# Designing a minibinder for a TusA family sulfurtransferase

The target is a TusA family sulfurtransferase from *Reinekea*, possibly one domain of the full protein. All structures and binding effects here are computed rather than measured, and may be mistaken.

Target sequence: MSVHQNHTEQESRLRIDTKTMRCPMPLLKLKMALSQCQVGTCIELEATDAGSKKDIPAYIELTKHRLVEQRDADGVYTFCIIKGE

Starting binder, 94 residues: SILIITVNYRGKDITVIIPFKNEISPDADIQAYLFDNGFLVVTIDGKPFAFRILGGEDQTLNADGDGDGVELTDEEFEELKKNYKPKKATVKLQ

A model of the two together, with the target as the first chain:
Amino acid sequence: MSVHQNHTEQESRLRIDTKTMRCPMPLLKLKMALSQCQVGTCIELEATDAGSKKDIPAYIELTKHRLVEQRDADGVYTFCIIKGE
Amino acid sequence: SILIITVNYRGKDITVIIPFKNEISPDADIQAYLFDNGFLVVTIDGKPFAFRILGGEDQTLNADGDGDGVELTDEEFEELKKNYKPKKATVKLQ
């Protein structure tokens, strides 16, 4: 019996802090990270720009990436995206 | 195709060379803009592509892996211009 932890959090996870940035920088930073990471990478992005709440999901819907979590806490929006093909 | 971009940054002309993967027509309308957040946008017949210029005392071409940067929608480009101050750069097609 064992729990598989073959992928480390460091290797399969990117964190992007855009909390000081205005539109369209959260989305632009996300696009750049997605263009450079491997399939399966989990990107965690934080934003405070209200437009990101609509722009990021709308963009991901047009791609093969997956938006697997979206949180809104005290004006900080957190998005977790898994890189697709 | 190779784009040669001269941008005035803090009073200095800095040359950025972008080996654009796709062929660009010699008749294409090519313009370039440096934003005060350190991003460079090149438009090719109105289609905007964003590149990050890596900072430091010597500017270097940001290699985003693909060489073609990240394509923006027109709305993203307009928002970028609205929220960050652009400075027009000189561009030549090699």

The target's site runs from a loop (Met21, Arg22, Cys23, Pro24) into a helical surface that mixes hydrophobic Met25, Leu27, Leu28 and Met32 with positive Lys29 and Lys31. Ser35, Gln36 and Asp55 lie nearby. Each round edits the binder, starting from the best design so far.

## Round 1: R52P and L80P

The binder's Arg52, on a strand, sits near the target's like-charged Lys29, and its helical Leu80 rests against the target's Pro24. Do R52P and L80P together enhance affinity, reduce it or leave it unchanged?

They reduce predicted affinity and are dropped. No reliable pose emerges. Proline lacks the backbone NH that strands and helices use for hydrogen bonding, so either edit could be responsible.

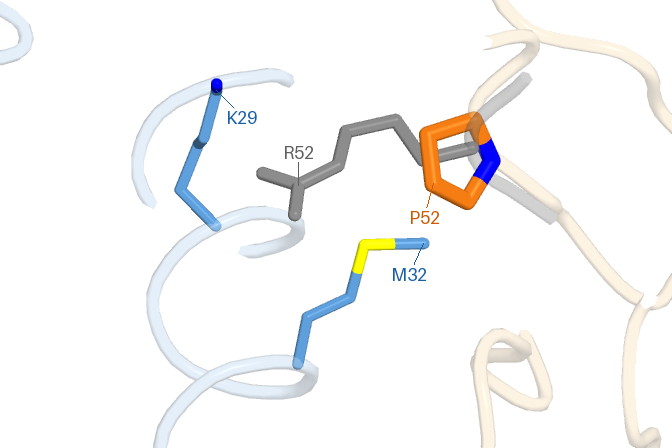
R52P on the earlier pose, with the old side chain gray, the new one orange and the target's Lys29 and Met32 blue. In every panel, a dashed line is a polar contact in that particular model; a bond that most other predictions lack is treated as absent in the text.

## Round 2: E76R

The binder's helical Glu76 touches the target's Leu27 and forms a salt bridge with its Lys31. Is binding impaired by E76R?

Yes, the prediction is weaker binding, so Glu76 stays. The variant cannot be placed with confidence. Reversing the charge probably turns attraction to Lys31 into repulsion.

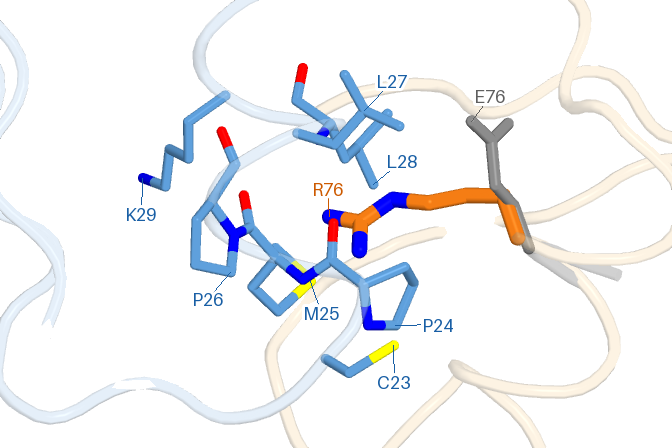
E76R overlaid on the earlier pose, beside target residues Cys23 through Lys29.

## Round 3: R52G

The binder's Arg52 holds a positive charge close to the target's Lys29. How would you characterise the effect of R52G?

It is favourable: predicted binding improves, and R52G is kept. Gly52 only grazes the target's Met32. The binder's Glu76 gains contact with target Leu28, while its Phe39 loses target Lys29. Relief of charge repulsion is the likely benefit.

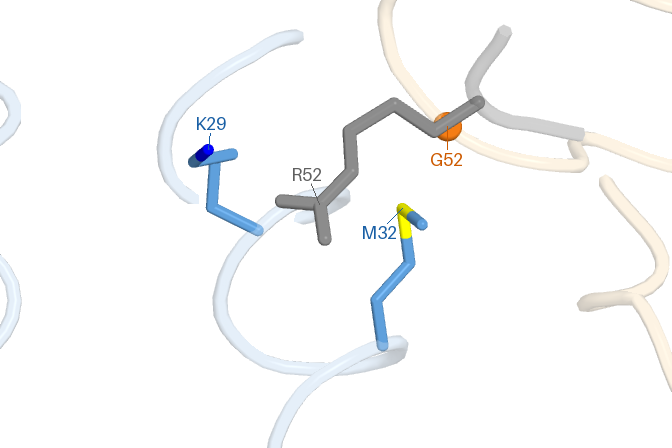
R52G with the target's Lys29 and Met32.

## Round 4: L80S

The binder's Leu80 lies against the target's Pro24. Where does the L80S variant land relative to the best design so far?

It lands below it in predicted binding, and Leu80 remains. Ser80 hardly reaches Pro24. A small polar side chain probably covers the nonpolar ring less well.

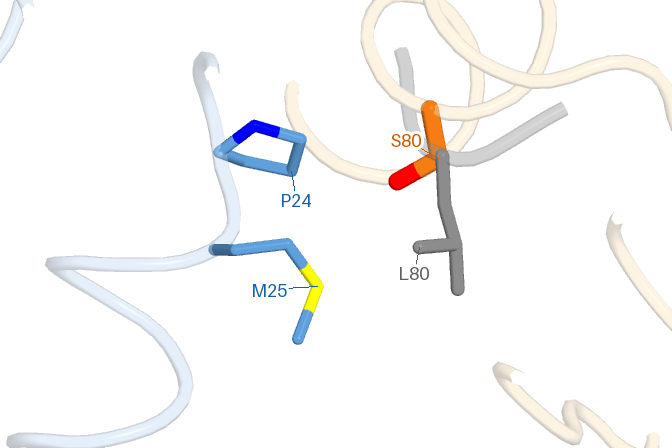
L80S with the target's Pro24 and Met25.

## Round 5: N83Y

The binder's helical Asn83 nestles against the target's Arg22, makes a backbone hydrogen bond to it, and hydrogen-bonds to the backbone of target Cys23. Suppose N83Y were introduced: what would happen to binding?

It would be expected to weaken greatly, so the edit is discarded. The model finds no dependable pose. A bulky ring probably cannot reproduce the small amide's fit against this loop.

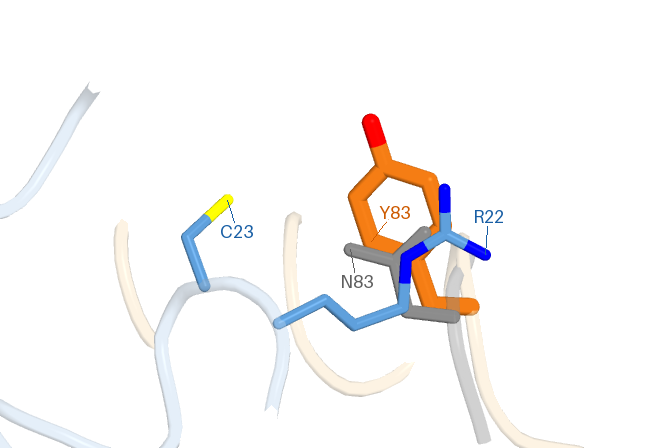
N83Y with the target's Arg22 and Cys23.

## Round 6: L80R and N83I

The binder's Leu80 covers target Pro24, and its Asn83 bonds to target Arg22 and Cys23. Would you class L80R with N83I as affinity-enhancing, affinity-reducing or neutral?

The pair is predicted to be strongly affinity-reducing and is dropped. The pose becomes uncertain. Arginine brings charge to a nonpolar contact and isoleucine's side chain cannot hydrogen-bond, but their effects cannot be separated.

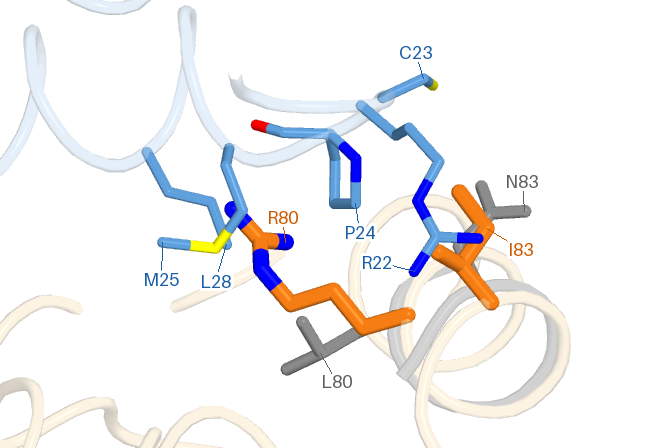
L80R and N83I overlaid on the earlier pose, near the target's Arg22, Cys23, Pro24, Met25 and Leu28.

## Round 7: F39Y and I53M

The binder's Phe39, on a strand, presses against the target's Met25, Leu28 and Met32. Its loop residue Ile53 brushes target Lys29. Do F39Y and I53M impair binding?

Yes, modelled binding is impaired, and neither is kept. Tyr39 retains both methionines but loses Leu28, as does the binder's Glu76, and Met53 makes no lasting contact. The added hydroxyl may suit this oily patch poorly, though I53M could also contribute.

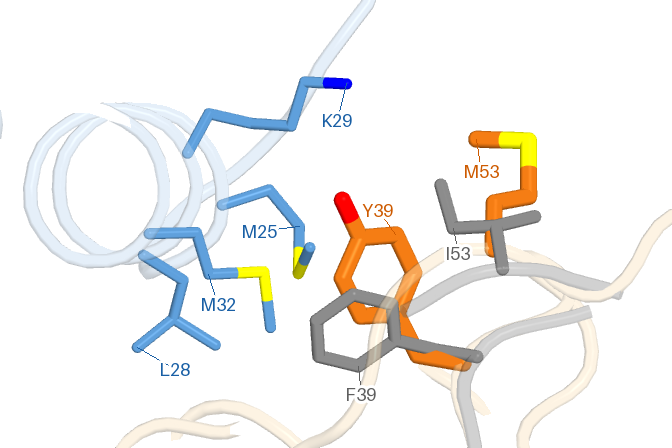
F39Y and I53M with the target's Met25, Leu28, Lys29 and Met32.

## Round 8: Y84P

The binder's Tyr84, in a loop, hydrogen-bonds to the backbone of target Arg22 and leans on that residue and Met25. What effect does Y84P have on binding?

The predicted effect is very unfavourable, so Tyr84 stays. No trustworthy pose results. Proline offers neither tyrosine's hydroxyl nor its broad ring, and may also bend the loop.

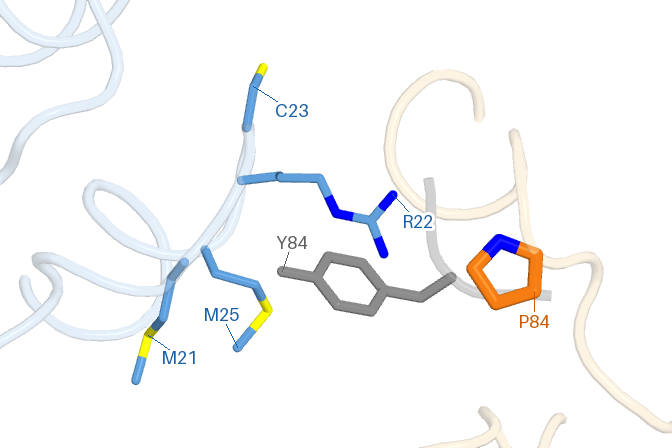
Y84P overlaid on the earlier pose, near the target's Met21, Arg22, Cys23 and Met25.

## Round 9: T43I and L72V

The binder's Thr43, on a strand, has no steady contact with the target, while its loop residue Leu72 meets target Leu28. Where do T43I and L72V place the variant against the best design so far?

They place it higher in predicted binding, and both are carried forward. Ile43 stays off the target, and Val72 only skims Leu28. However, the binder's Glu76 gains target Pro24 and its Leu80 gains Leu28. The helix may settle more snugly, but neither edit can be credited alone.

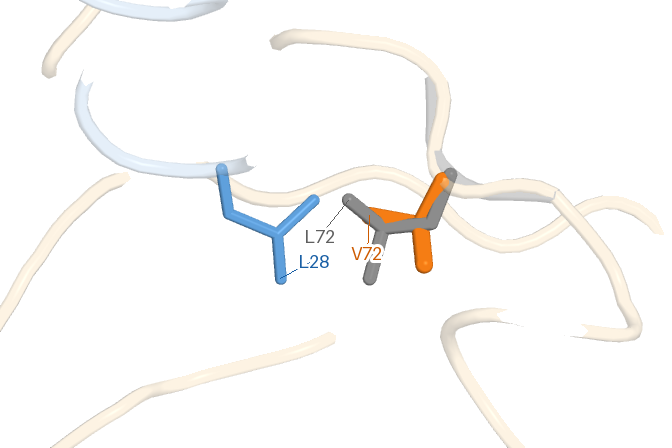
L72V with the target's Leu28.

## Round 10: E76Y

The binder's Glu76 now touches the target's Pro24 and Leu28 and still pairs with its Lys31. If E76Y were introduced, what would become of binding?

It is predicted to weaken sharply, and the edit is rejected. The binder's placement is unreliable. Like arginine, tyrosine gives up the salt bridge, which suggests that negative charge matters here.

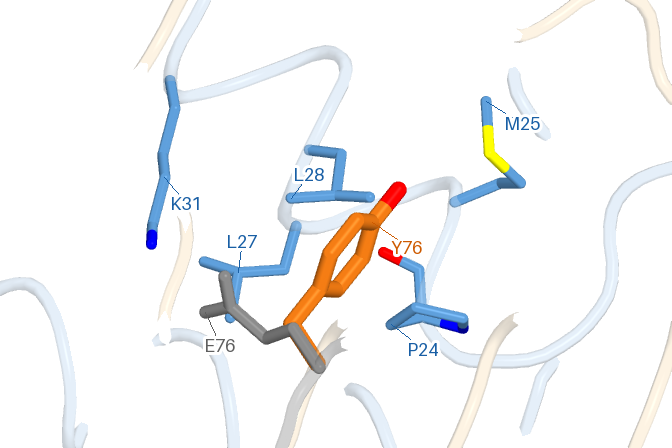
E76Y overlaid on the earlier pose, near the target's Pro24, Met25, Leu27, Leu28 and Lys31.

## Round 11: F39I and L80V

The binder's Phe39 covers target Met25, Leu28 and Met32, and its Leu80 spans target Pro24 and Leu28. Do F39I and L80V raise, lower or preserve affinity?

They lower computed affinity and are set aside. Ile39 keeps the methionines and Val80 keeps Pro24, but both lose Leu28. These smaller side chains probably lack the reach, though the share of each is unknown.

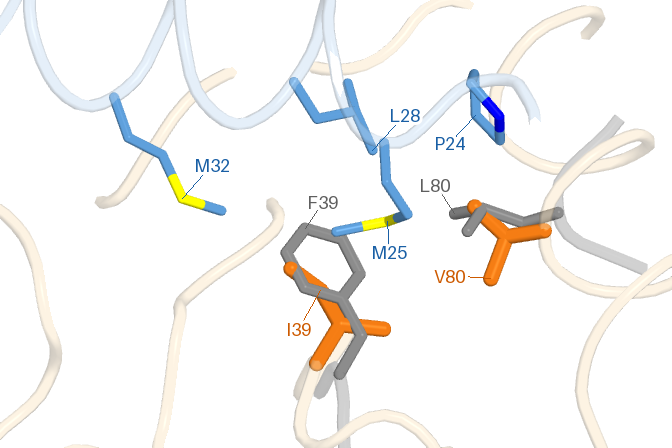
F39I and L80V with the target's Pro24, Met25, Leu28 and Met32.

## Round 12: V70Q

The binder's Val70, in a loop, tucks against the target's Lys31 and Met32. Does V70Q impair binding?

Yes, severely in the prediction, so Val70 remains. The model cannot settle on a pose. Longer, polar glutamine probably fits badly against methionine and the hydrocarbon stem of lysine.

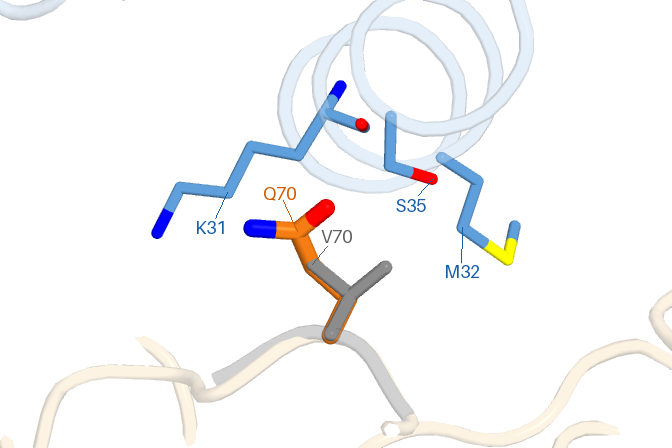
V70Q overlaid on the earlier pose, near the target's Lys31, Met32 and Ser35.

## Round 13: G52E

The binder's Gly52 makes only glancing contact with target Met32. How would you describe the effect of G52E?

It is favourable: computed binding improves, and G52E is kept. Glu52 forms a salt bridge with target Lys29 and lies against Met32. The progression from arginine through glycine to glutamate suggests that removing repulsion helps and adding attraction helps further.

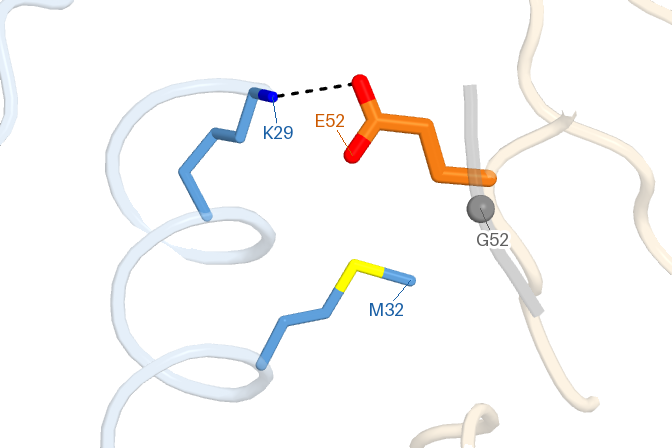
G52E with the target's Lys29 and Met32.

## Round 14: E79D and N83E

The binder's helical Glu79 contacts target Cys23 and Pro24, close to the like-charged Asp55. Its Asn83 bonds to target Arg22 and Cys23. Where does a variant with E79D and N83E stand relative to the best design so far?

It stands far below in predicted binding and is dropped. Asp79 keeps Cys23 and Pro24. Glu83 gains a salt bridge with Arg22 but loses asparagine's hydrogen bonds. The binder's Tyr84 also lets go of Arg22, while its Gly67 gains a backbone hydrogen bond to target Ser35. The new bonds apparently cannot make up for those lost, although neither edit is tested alone.

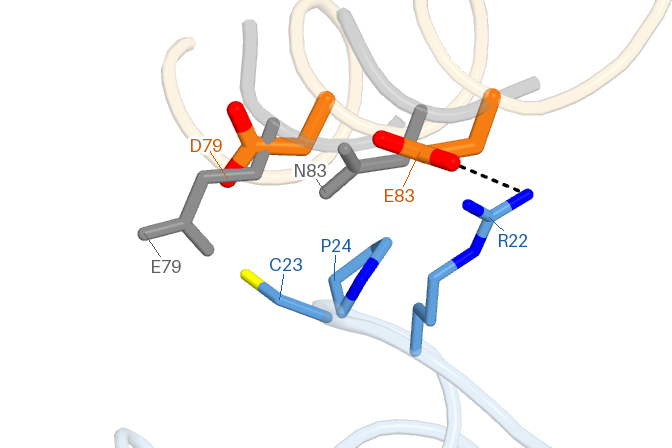
E79D and N83E with the target's Arg22, Cys23 and Pro24.

## Round 15: E75K and E79L

The binder's helical Glu75 has no persistent target contact, while its Glu79 sits on target Cys23 and Pro24, near Asp55. Suppose E75K and E79L were introduced: how would binding respond?

It would be expected to weaken greatly, so both are discarded. The pose shifts, bringing Lys75 to target Leu62 and Leu79 to target Ala58 and Tyr59. Other contacts rearrange: the binder's Phe39 trades target Met32 for Pro24, and its Asn83 loses the backbone bond to Arg22. Either edit might favour this displaced fit.

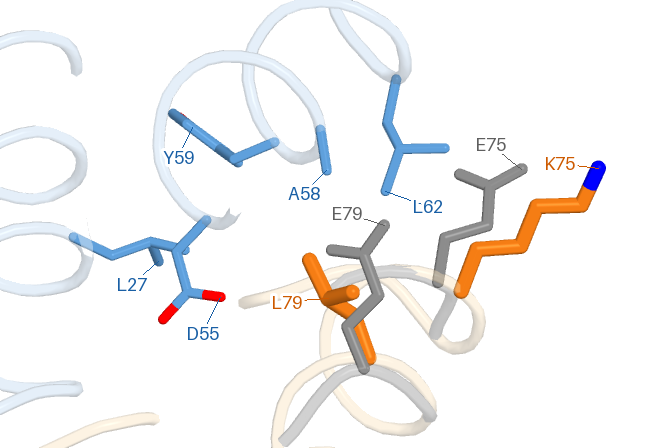
E79L and E75K, with the old binder overlaid on the new pose, near the target's Leu27, Asp55, Ala58, Tyr59 and Leu62.

## Round 16: N37G

The binder's Asn37, in a loop, lightly touches target Met25. Is N37G affinity-enhancing, affinity-reducing or neutral?

It is predicted to be strongly affinity-reducing, so Asn37 stays. Gly37 has no steady target contact, and the binder's Glu79 loses target Cys23. These small changes do not explain so large a drop.

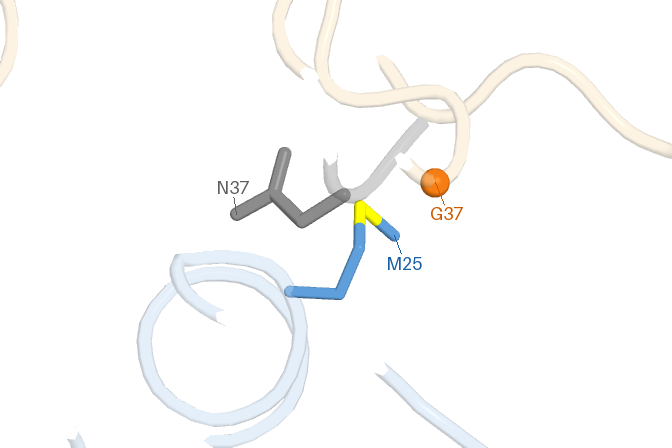
N37G, with the old binder overlaid on the new pose, beside the target's Met25.

## What the target wants from a binder

The best design overall comes from round 13 and differs from the start by T43I, R52E and L72V. Its predicted binding is far better than the start's, and its interface is modelled with confidence.

Final sequence: SILIITVNYRGKDITVIIPFKNEISPDADIQAYLFDNGFLVVIIDGKPFAFEILGGEDQTLNADGDGDGVEVTDEEFEELKKNYKPKKATVKLQ

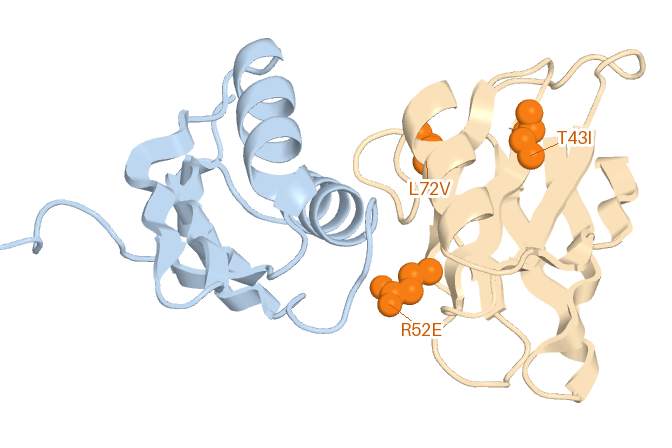
The final complex, with the target pale blue, the binder pale orange and side chains that differ from the start as orange spheres.

The predictions favour acidic side chains facing the target's lysines: binder Glu52 for Lys29 and Glu76 for Lys31. On the nonpolar surface, they favour binder Phe39 over Met25, Leu28 and Met32, Leu80 across Pro24 and Leu28, and compact Val70 against Lys31 and Met32. The binder's Glu71 adds a backbone hydrogen bond to Lys31.

At the target's loop, they favour binder Asn83 and Tyr84 for hydrogen bonds to Arg22 and Cys23, with Glu79 resting on Cys23 and Pro24. They also favour keeping binder Asn37, and Ile43 with Val72 as a pair, for less clear reasons.

The changes to avoid, according to the predictions, are positive charge opposite the lysines, prolines at interface positions, smaller or more polar replacements for Phe39 and Leu80, glutamine in place of Val70, and edits that give up the hydrogen bonds to the target's loop.